# Fitting a minibinder to a putative pre-16S rRNA nuclease

The starting design is a 63-residue minibinder that lays its second and third helices against a mostly helical face of its target, a putative pre-16S rRNA nuclease from bacteria.

Target sequence: MTRSFGLDVGTRTVGVAVSDGLGLTAQPVTTLRRTSLRADLTELRRLAEHHSVEHVVVGLPLNMDGTEGPSAVEARRFGEAVARQLGLPVDYWDERLTTAAANRVLLEADLSRARRKAVVDRVAAALILQGWLDAHRATAHGDEP

Starting binder: SNEKRYEKLRELGFSEATAELIIEMFEEIKEEAKEEGEDPEKEVEKAFNAFEAYVKEFLKANQ

Predicted structure:
């Protein structure tokens, strides 16, 4: 039984989601407040052990043209640190279709900035992980020779 | 309705599980709109239309 984390790496927080034991669905777990890389990774290790996680998916906040801006570079640096210091395999997932769309949607809603952020933060990591699960489940079912 | 929105999300290519997470997000928008004294269904409809338009544009641009 292999569980995966999904991570939404931000400047002040890391959103965390976890898969079920069958790798079919993702659900939100928590939002970590960032303090230092060392402290962030210590807390992630504790969570990974608690949830029996053996794999991590990190969201990549690419620019719309598919290039990496500062946010994507930072997400990769965080993922590299996870791989090195927690000893877990890390994959990256393009956020443009879901998380970027969600953020665009909230600009159109007549809600305060804080409420918009709270809505996105509650689901962003789960959307990242679910996207990865969907893509890998589909290839496992239909396309192997 | 959420049923109609779900169908549209599936037509865009989202899995059942992803579509359900997206619908959950729109339910959060509805609840936040109620708490701010806004028309919940109007805000959700506006937000969903923007989401759908964004996704269609993204998929078109990345063909």
């Amino acid at each position: 039984m292999t569980r995966s984390f999904g991570l939404d790496v931000g400047t002040r927080t890391v959103g965390v989601a976890v898969s079920d034991g069958l790798g079919l669905t993702a659900q939100p777990v928590t939002t970590l407040r960032r303090t230092s890389l060392r402290a962030d990774l210590t807390e992630l290790r504790r969570l990974a052990e608690h949830h029996s996680v053996e794999h991590v998916v990190v969201g990549l906040p690419l620019n719309m043209d598919g290039t990496e801006g500062p946010s994507a570079v930072e997400a990769r640096r965080f993922g590299e640190a996870v791989a090195r210091q927690l000893g877990l395999p890390v994959d990256y997932w393009d956020e443009r279709l879901t998380t970027a769309a969600a953020n665009r949607v909230l600009l159109e809603a007549d809600l305060s900035r804080a409420r918009r952020k709270a809505v996105v933060d509650r689901v962003a990591a789960a959307l990242i992980l679910q996207g990865w699960l969907d893509a890998h489940r589909a290839t496992a079912h239909g396309d192997e020779p | 309705s959420n049923e109609k929105r779900y169908e549209k999300l599936r037509e865009l290519g989202f899995s059942e599980a992803t579509a359900e997470l997206i619908i959950e997000m729109f339910e959060e928008i509805k609840e936040e709109a109620k708490e701010e004294g806004e028309d919940p269904e109007k805000e959700v409809e506006k937000a969903f239309n923007a989401f759908e338009a964004y996704v269609k544009e993204f998929l078109k641009a990345n063909q």

In the middle of the interface, binder Leu21, Met25, Ile29 and Phe51 cover nonpolar target side chains. At one end, binder Ser15 and Thr18 hydrogen-bond to target Asp134; at the other, binder glutamates pair with target Arg115. All structures and binding changes here are computer predictions, and none has been measured.

## The third helix and its surroundings

We begin with Leu21Ser, Tyr54Leu and Val55Ile. Binder Leu21 rests on target Ala126, Leu127 and Gln130, Tyr54 on target Met64, Ala100, Ala101 and Arg104, and Val55 on target Leu97. Where does this variant stand relative to the start?

Far behind in predicted binding, with no reliable placement on the target. Shrinking two well-packed side chains is a plausible cause, though the substitutions cannot be judged separately.

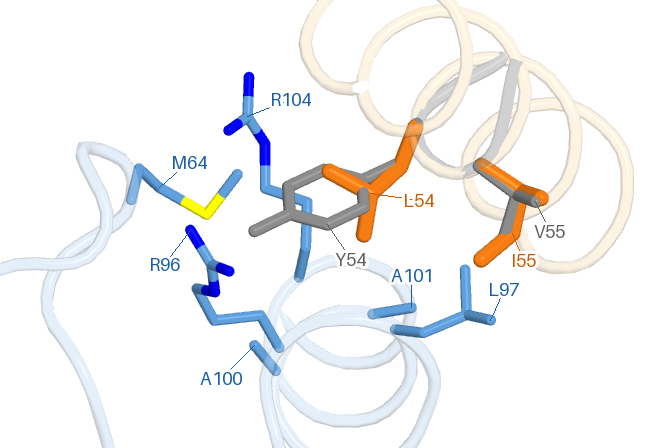
Tyr54Leu and Val55Ile overlaid on the starting pose near target Met64, Leu97 and Arg104, with old side chains gray, new ones orange and target residues blue. In every panel, a dashed line is a polar contact in that particular model; the description keeps to bonds found in a majority of the models.

Next come Glu43Gln, Phe51Tyr and Val55Ala. Binder Glu43 hydrogen-bonds to the backbone of target Asp110, close to its like charge, Phe51 covers target Ala101 and Val105, and Val55 meets target Leu97. Is binding gained or reduced?

Neither: the prediction is about the same, and we keep the start. Tyr51 retains the ring's contacts and adds a hydrogen bond to the backbone of target Leu97, while Gln43 and Ala55 only graze the target. Gains and losses may cancel.

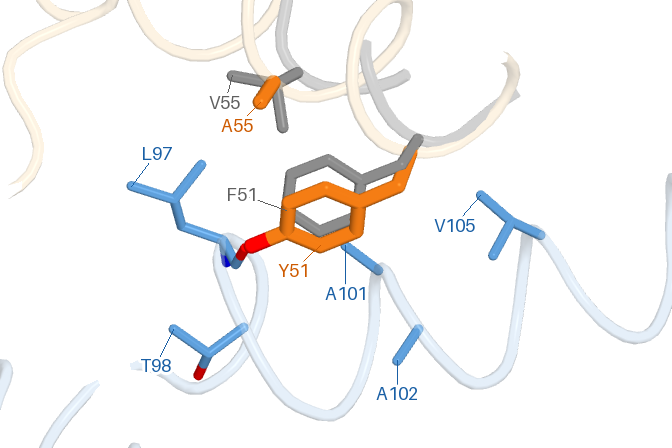
Phe51Tyr and Val55Ala beside target Leu97, Ala101 and Val105.

Now take Glu36Met, Tyr54Asp and Leu59Tyr. Binder Glu36 forms a salt bridge with target Arg115 and hydrogen bonds with Ser112, Tyr54 lies against target Met64 and Arg104, and Leu59 brushes target Leu97. How does binding change?

Predicted binding erodes badly, and the binder has no dependable pose. Losing the glutamate's bonds, or putting a charge on a largely nonpolar patch, could be responsible.

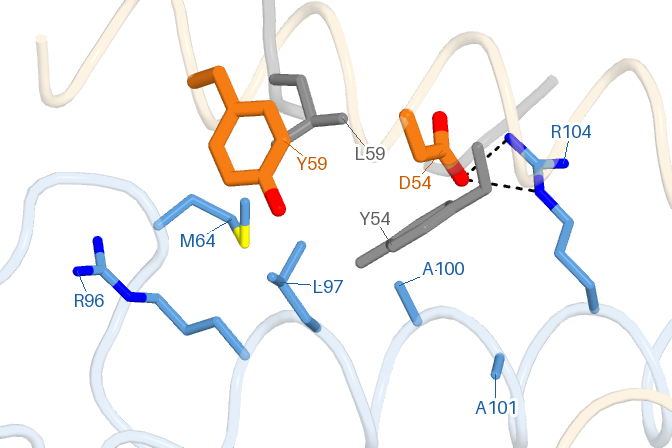
Tyr54Asp and Leu59Tyr with target Met64, Leu97 and Arg104.

## The two ends of the second helix

Thr18Asn alone replaces the binder threonine that hydrogen-bonds to target Asp134. Tighter or looser?

Much looser, the prediction says, with no trustworthy pose. Asparagine can also donate a hydrogen bond, so threonine's particular reach and shape probably matter.

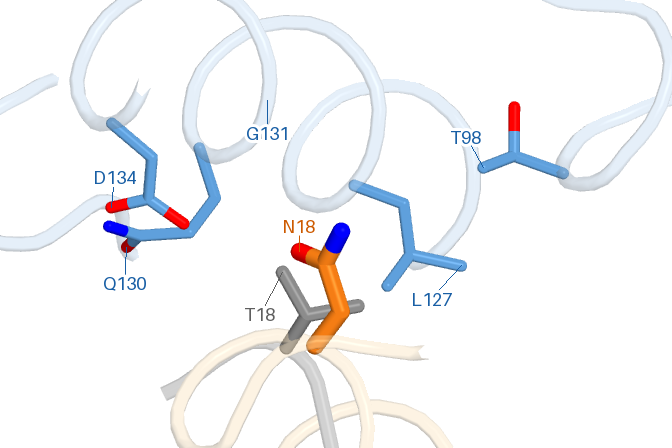
Thr18Asn near target Gln130, Gly131 and Asp134.

Ala33Leu enlarges a binder residue that scarcely reaches target Leu111. Would the binder hold on more firmly?

Yes, it is predicted to. Leu33 settles against target Leu111 and Arg116, apparently filling space that a methyl group leaves empty, and binder Phe14 gains contact with target Thr98. This becomes the best design so far.

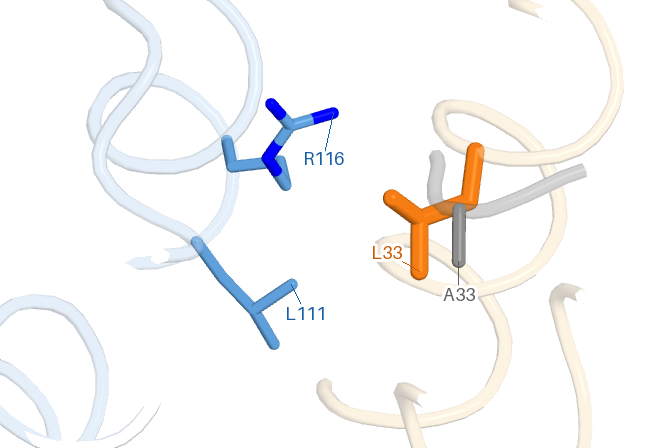
Ala33Leu beside target Leu111 and Arg116.

On that background come Ala17Leu, Glu43Ile and Leu59Gly. Here binder Ala17 touches target Gln130, Glu43 skims target Ala109 and Leu111, and Leu59 rests on target Leu97. Does this variant outperform the best design so far?

No, its computed binding is far poorer. Leu17 adds contact with target Thr25, but Ile43 and Gly59 have no steady partners, and binder Met25 and Ile29 lose some packing. Glycine may also destabilize the third helix, though its share of the loss is unknown.

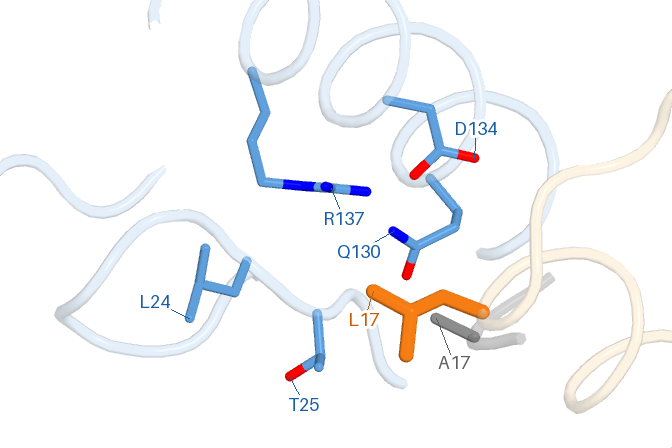
Ala17Leu near target Thr25, Gln130 and Asp134.

## The nonpolar center

The next round combines Met25Thr, Ala50Asp and Phe51Leu. Binder Met25 reaches target Ala102, Val120 and Val123, Ala50 touches target Val105, and Phe51 covers target Ala101, Ala102 and Val105. Ahead of the best design so far, behind it, or level?

Far behind, as modelled. Thr25 hardly reaches the target, Leu51 keeps only target Ala101, and Asp50 sits by the like charge of target Glu108. Thinner packing and repulsion could both contribute.

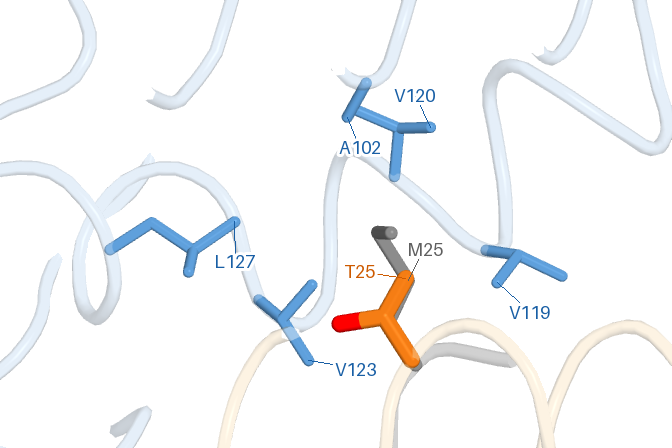
Met25Thr among target Ala102, Val120 and Val123.

Consider Glu28Leu, Ile29Leu and Glu43Gln. Binder Glu28 forms a salt bridge with target Arg122, both it and Ile29 touch target Val119, and Glu43 makes only glancing contact. Do we gain binding or lose it?

We gain predicted binding, and all three substitutions are carried forward. Leu28 lies along target Arg122, Leu29 meets target Leu106, and Gln43 hydrogen-bonds to the backbone of target Asp110. Arginine's hydrocarbon stem can partner a leucine, and a neutral amide can approach aspartate without repulsion, so either effect may help.

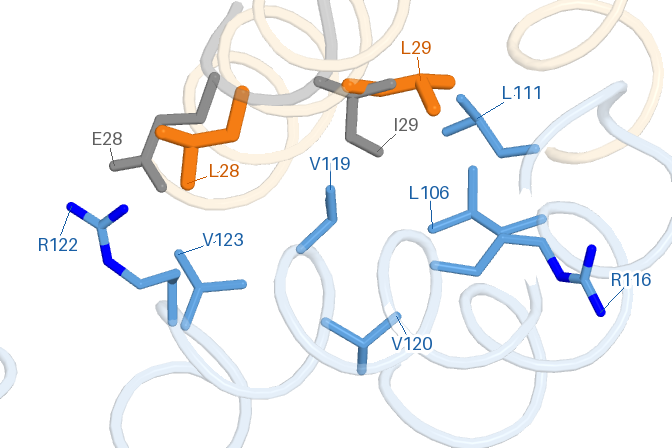
Ile29Leu and Glu28Leu with target Leu106, Val119 and Arg122.

Met25Tyr puts a hydroxyl-bearing ring where the binder's methionine touches target Ala102 and Val123. What does that do to binding?

It weakens predicted binding, so methionine stays. Tyr25 additionally reaches target Val105, Leu106, Val119 and Val120, and hydrogen-bonds to the backbone of Ala102, while binder Gln43 loses its packing against target Asp110. Despite the wider contact, the hydroxyl may be awkward in so nonpolar a hollow.

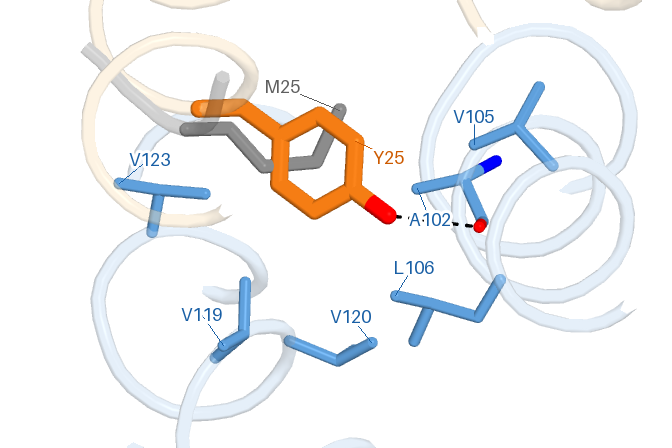
Met25Tyr among target Ala102, Leu106, Val119 and Val123.

Leu29Ser puts a small polar side chain where the binder leans on target Leu106. Is the grip tighter or looser?

It is expected to be looser. Ser29 touches target Val119 instead, and binder Glu32 and Gln43 lose contacts with target Leu111 and Asp110, respectively. A larger nonpolar residue seems to help seat this end of the binder.

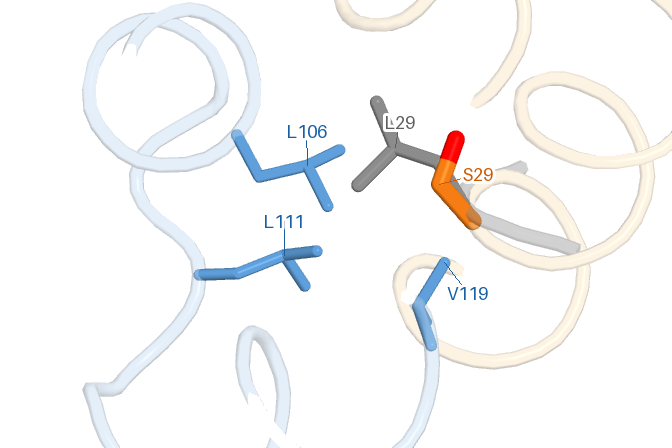
Leu29Ser near target Leu106, Leu111 and Val119.

Phe51Asn removes the binder ring that covers target Ala101, Ala102 and Val105. Would an amide hold the target more firmly?

No, far less firmly in the prediction. Asn51 retains only target Val105, and binder Gln43 lets go of target Asp110. Since this substitution comes alone, it is good evidence that the patch favors a broad, nonpolar surface.

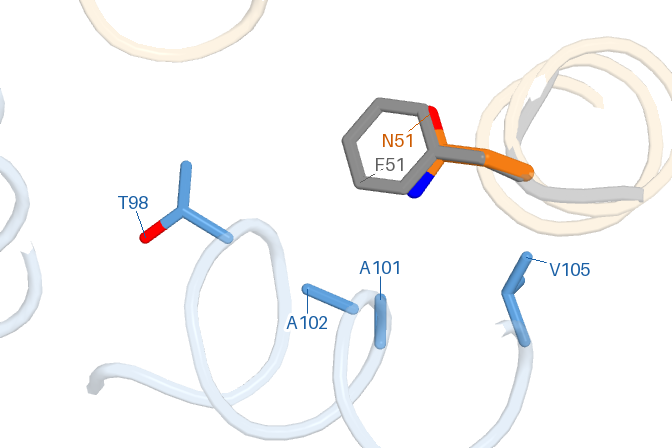
Phe51Asn beside target Ala101, Ala102 and Val105.

## The center and its polar rim

Now try Thr18His, Tyr54Trp and Val55Met. Binder Thr18 bonds to target Asp134, Tyr54 covers target Met64, Ala101 and Arg104, and Val55 touches target Leu97. Does this combination beat the best design so far?

No, it is predicted to underperform. Each new residue keeps those partners, and His18 adds target Gln130, so the local contacts do not explain the decline. Elsewhere, binder Phe14 loses target Leu97 and binder Gln43 loses target Asp110, suggesting that the extra bulk shifts the fit.

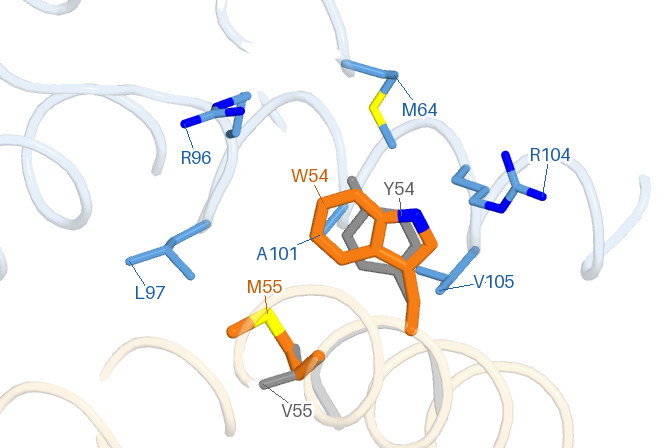
Tyr54Trp and Val55Met with target Met64, Leu97, Ala101 and Arg104.

Another round brings Met25Phe, Glu38Lys and Tyr54Arg. Binder Met25 touches target Ala102 and Val123, Glu38 sits in a loop near the like charge of target Asp110, and Tyr54 covers target Met64, Ala101 and Arg104. Where does this variant stand?

Ahead in predicted binding, and it becomes the best design so far. Phe25 spans target Ala102, Val105, Leu106, Val119 and Val123 with no hydroxyl to accommodate. Lys38 forms a salt bridge with target Asp110 and hydrogen-bonds to its backbone. Arg54 touches the similarly charged target Arg104, so it may simply be carried along by the other two; none is tested alone.

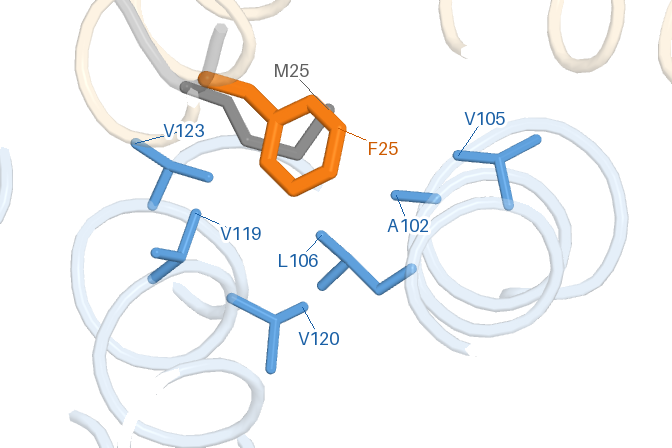
Met25Phe among target Ala102, Val105, Leu106, Val119 and Val123.

Ala17Asn, Leu21Met and Phe25Met follow. Binder Ala17 touches target Gln130, Leu21 rests on target Ala126, Leu127 and Gln130, and Phe25 fills the central hollow. Is binding gained or reduced?

Greatly reduced, by the computation. Asn17 and Met21 add contacts with target Thr25 and Ala26, respectively, but Met25 reaches only target Ala102 and Val123. A less well filled hollow probably contributes, although the other substitutions may carry their own costs.

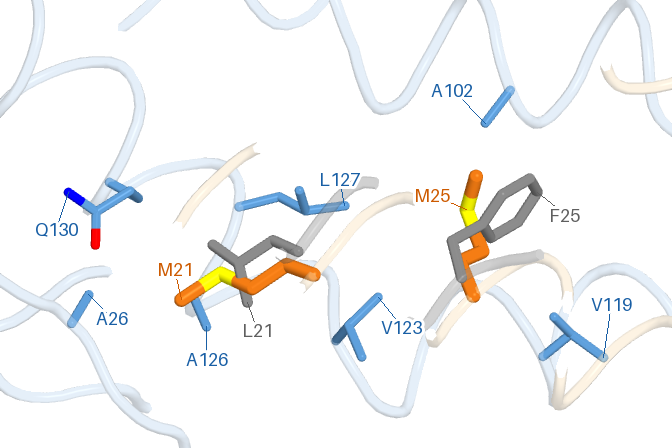
Phe25Met and Leu21Met near target Ala26, Ala102, Val123 and Leu127.

Thr18Asp exchanges the binder hydroxyl bonded to target Asp134 for a carboxylate. How does binding respond?

Predicted binding falls sharply, and the binder's placement becomes uncertain. A charged aspartate side chain cannot donate the original hydrogen bond and would likely repel target Asp134.

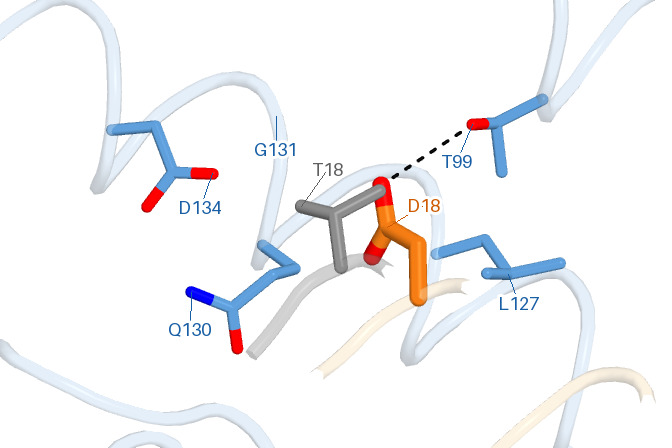
Thr18Asp near target Gln130, Gly131 and Asp134.

Take Phe25Tyr, Lys38Leu and Gln43Arg together. Binder Phe25 occupies the nonpolar hollow, while Lys38 and Gln43 both hold target Asp110. Tighter or looser?

Much looser, as modelled. Tyr25 shifts to hydrogen-bond with target Asn103 and lie against Val120, Val123, Ala124 and Leu127. Leu38 has no lasting contact, and Arg43 bonds to the backbone of target Ala109. The hydroxyl and the missing salt bridge may together change how the binder sits.

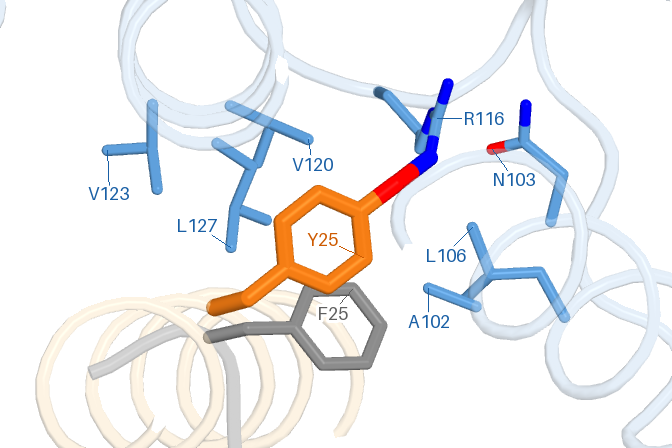
Phe25Tyr with target Asn103, Val120, Val123 and Leu127.

Asp39Glu lengthens a binder loop residue that has no steady partner on the target. Would the binder hold on more firmly?

No, about as firmly in the prediction, and the substitution is not kept. Glu39 also finds no stable contact, which probably explains why the extra length matters little.

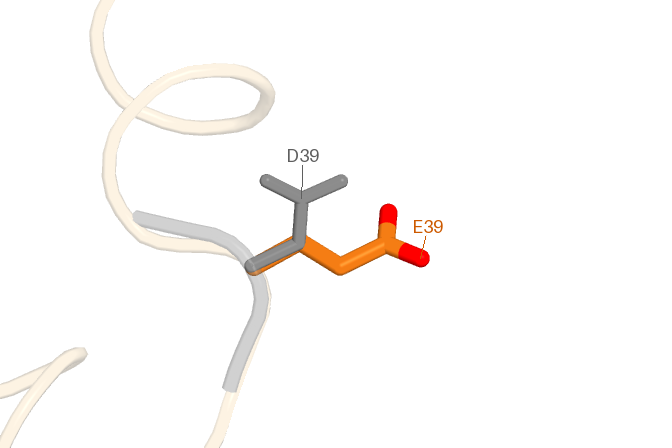
Asp39Glu, with no target residue close enough to be drawn.

## The whole interface

The best design overall carries Met25Phe, Glu28Leu, Ile29Leu, Ala33Leu, Glu38Lys, Glu43Gln and Tyr54Arg. It is predicted to bind far better than the start, with a confidently modelled interface.

Final binder: SNEKRYEKLRELGFSEATAELIIEFFELLKEELKEEGKDPEKQVEKAFNAFEARVKEFLKANQ

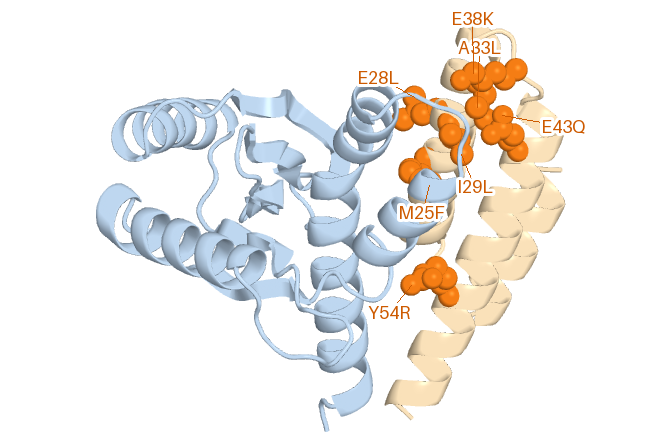
The final complex, with the target pale blue, the binder pale orange and side chains that differ from the start as orange spheres.

So what does this target want? In the center, the predictions favor phenylalanine at binder position 25, among target Ala102, Leu106 and Val123, and an aromatic ring at 51, over target Ala101. They favor leucines at 29 and 33, extending the nonpolar cover across target Leu106 and Leu111. Binder Leu21 also looks worth keeping, though it is only ever changed alongside other residues.

At the rim, they favor threonine at 18, bonded to target Asp134. Lysine at 38 and glutamine at 43 appear to suit target Asp110, on the evidence of combined substitutions, while binder glutamates 32, 35 and 36 remain paired with target Arg115. The choices to avoid, as predicted, are asparagine or aspartate at 18, tyrosine at 25, and small polar side chains at 29 or 51.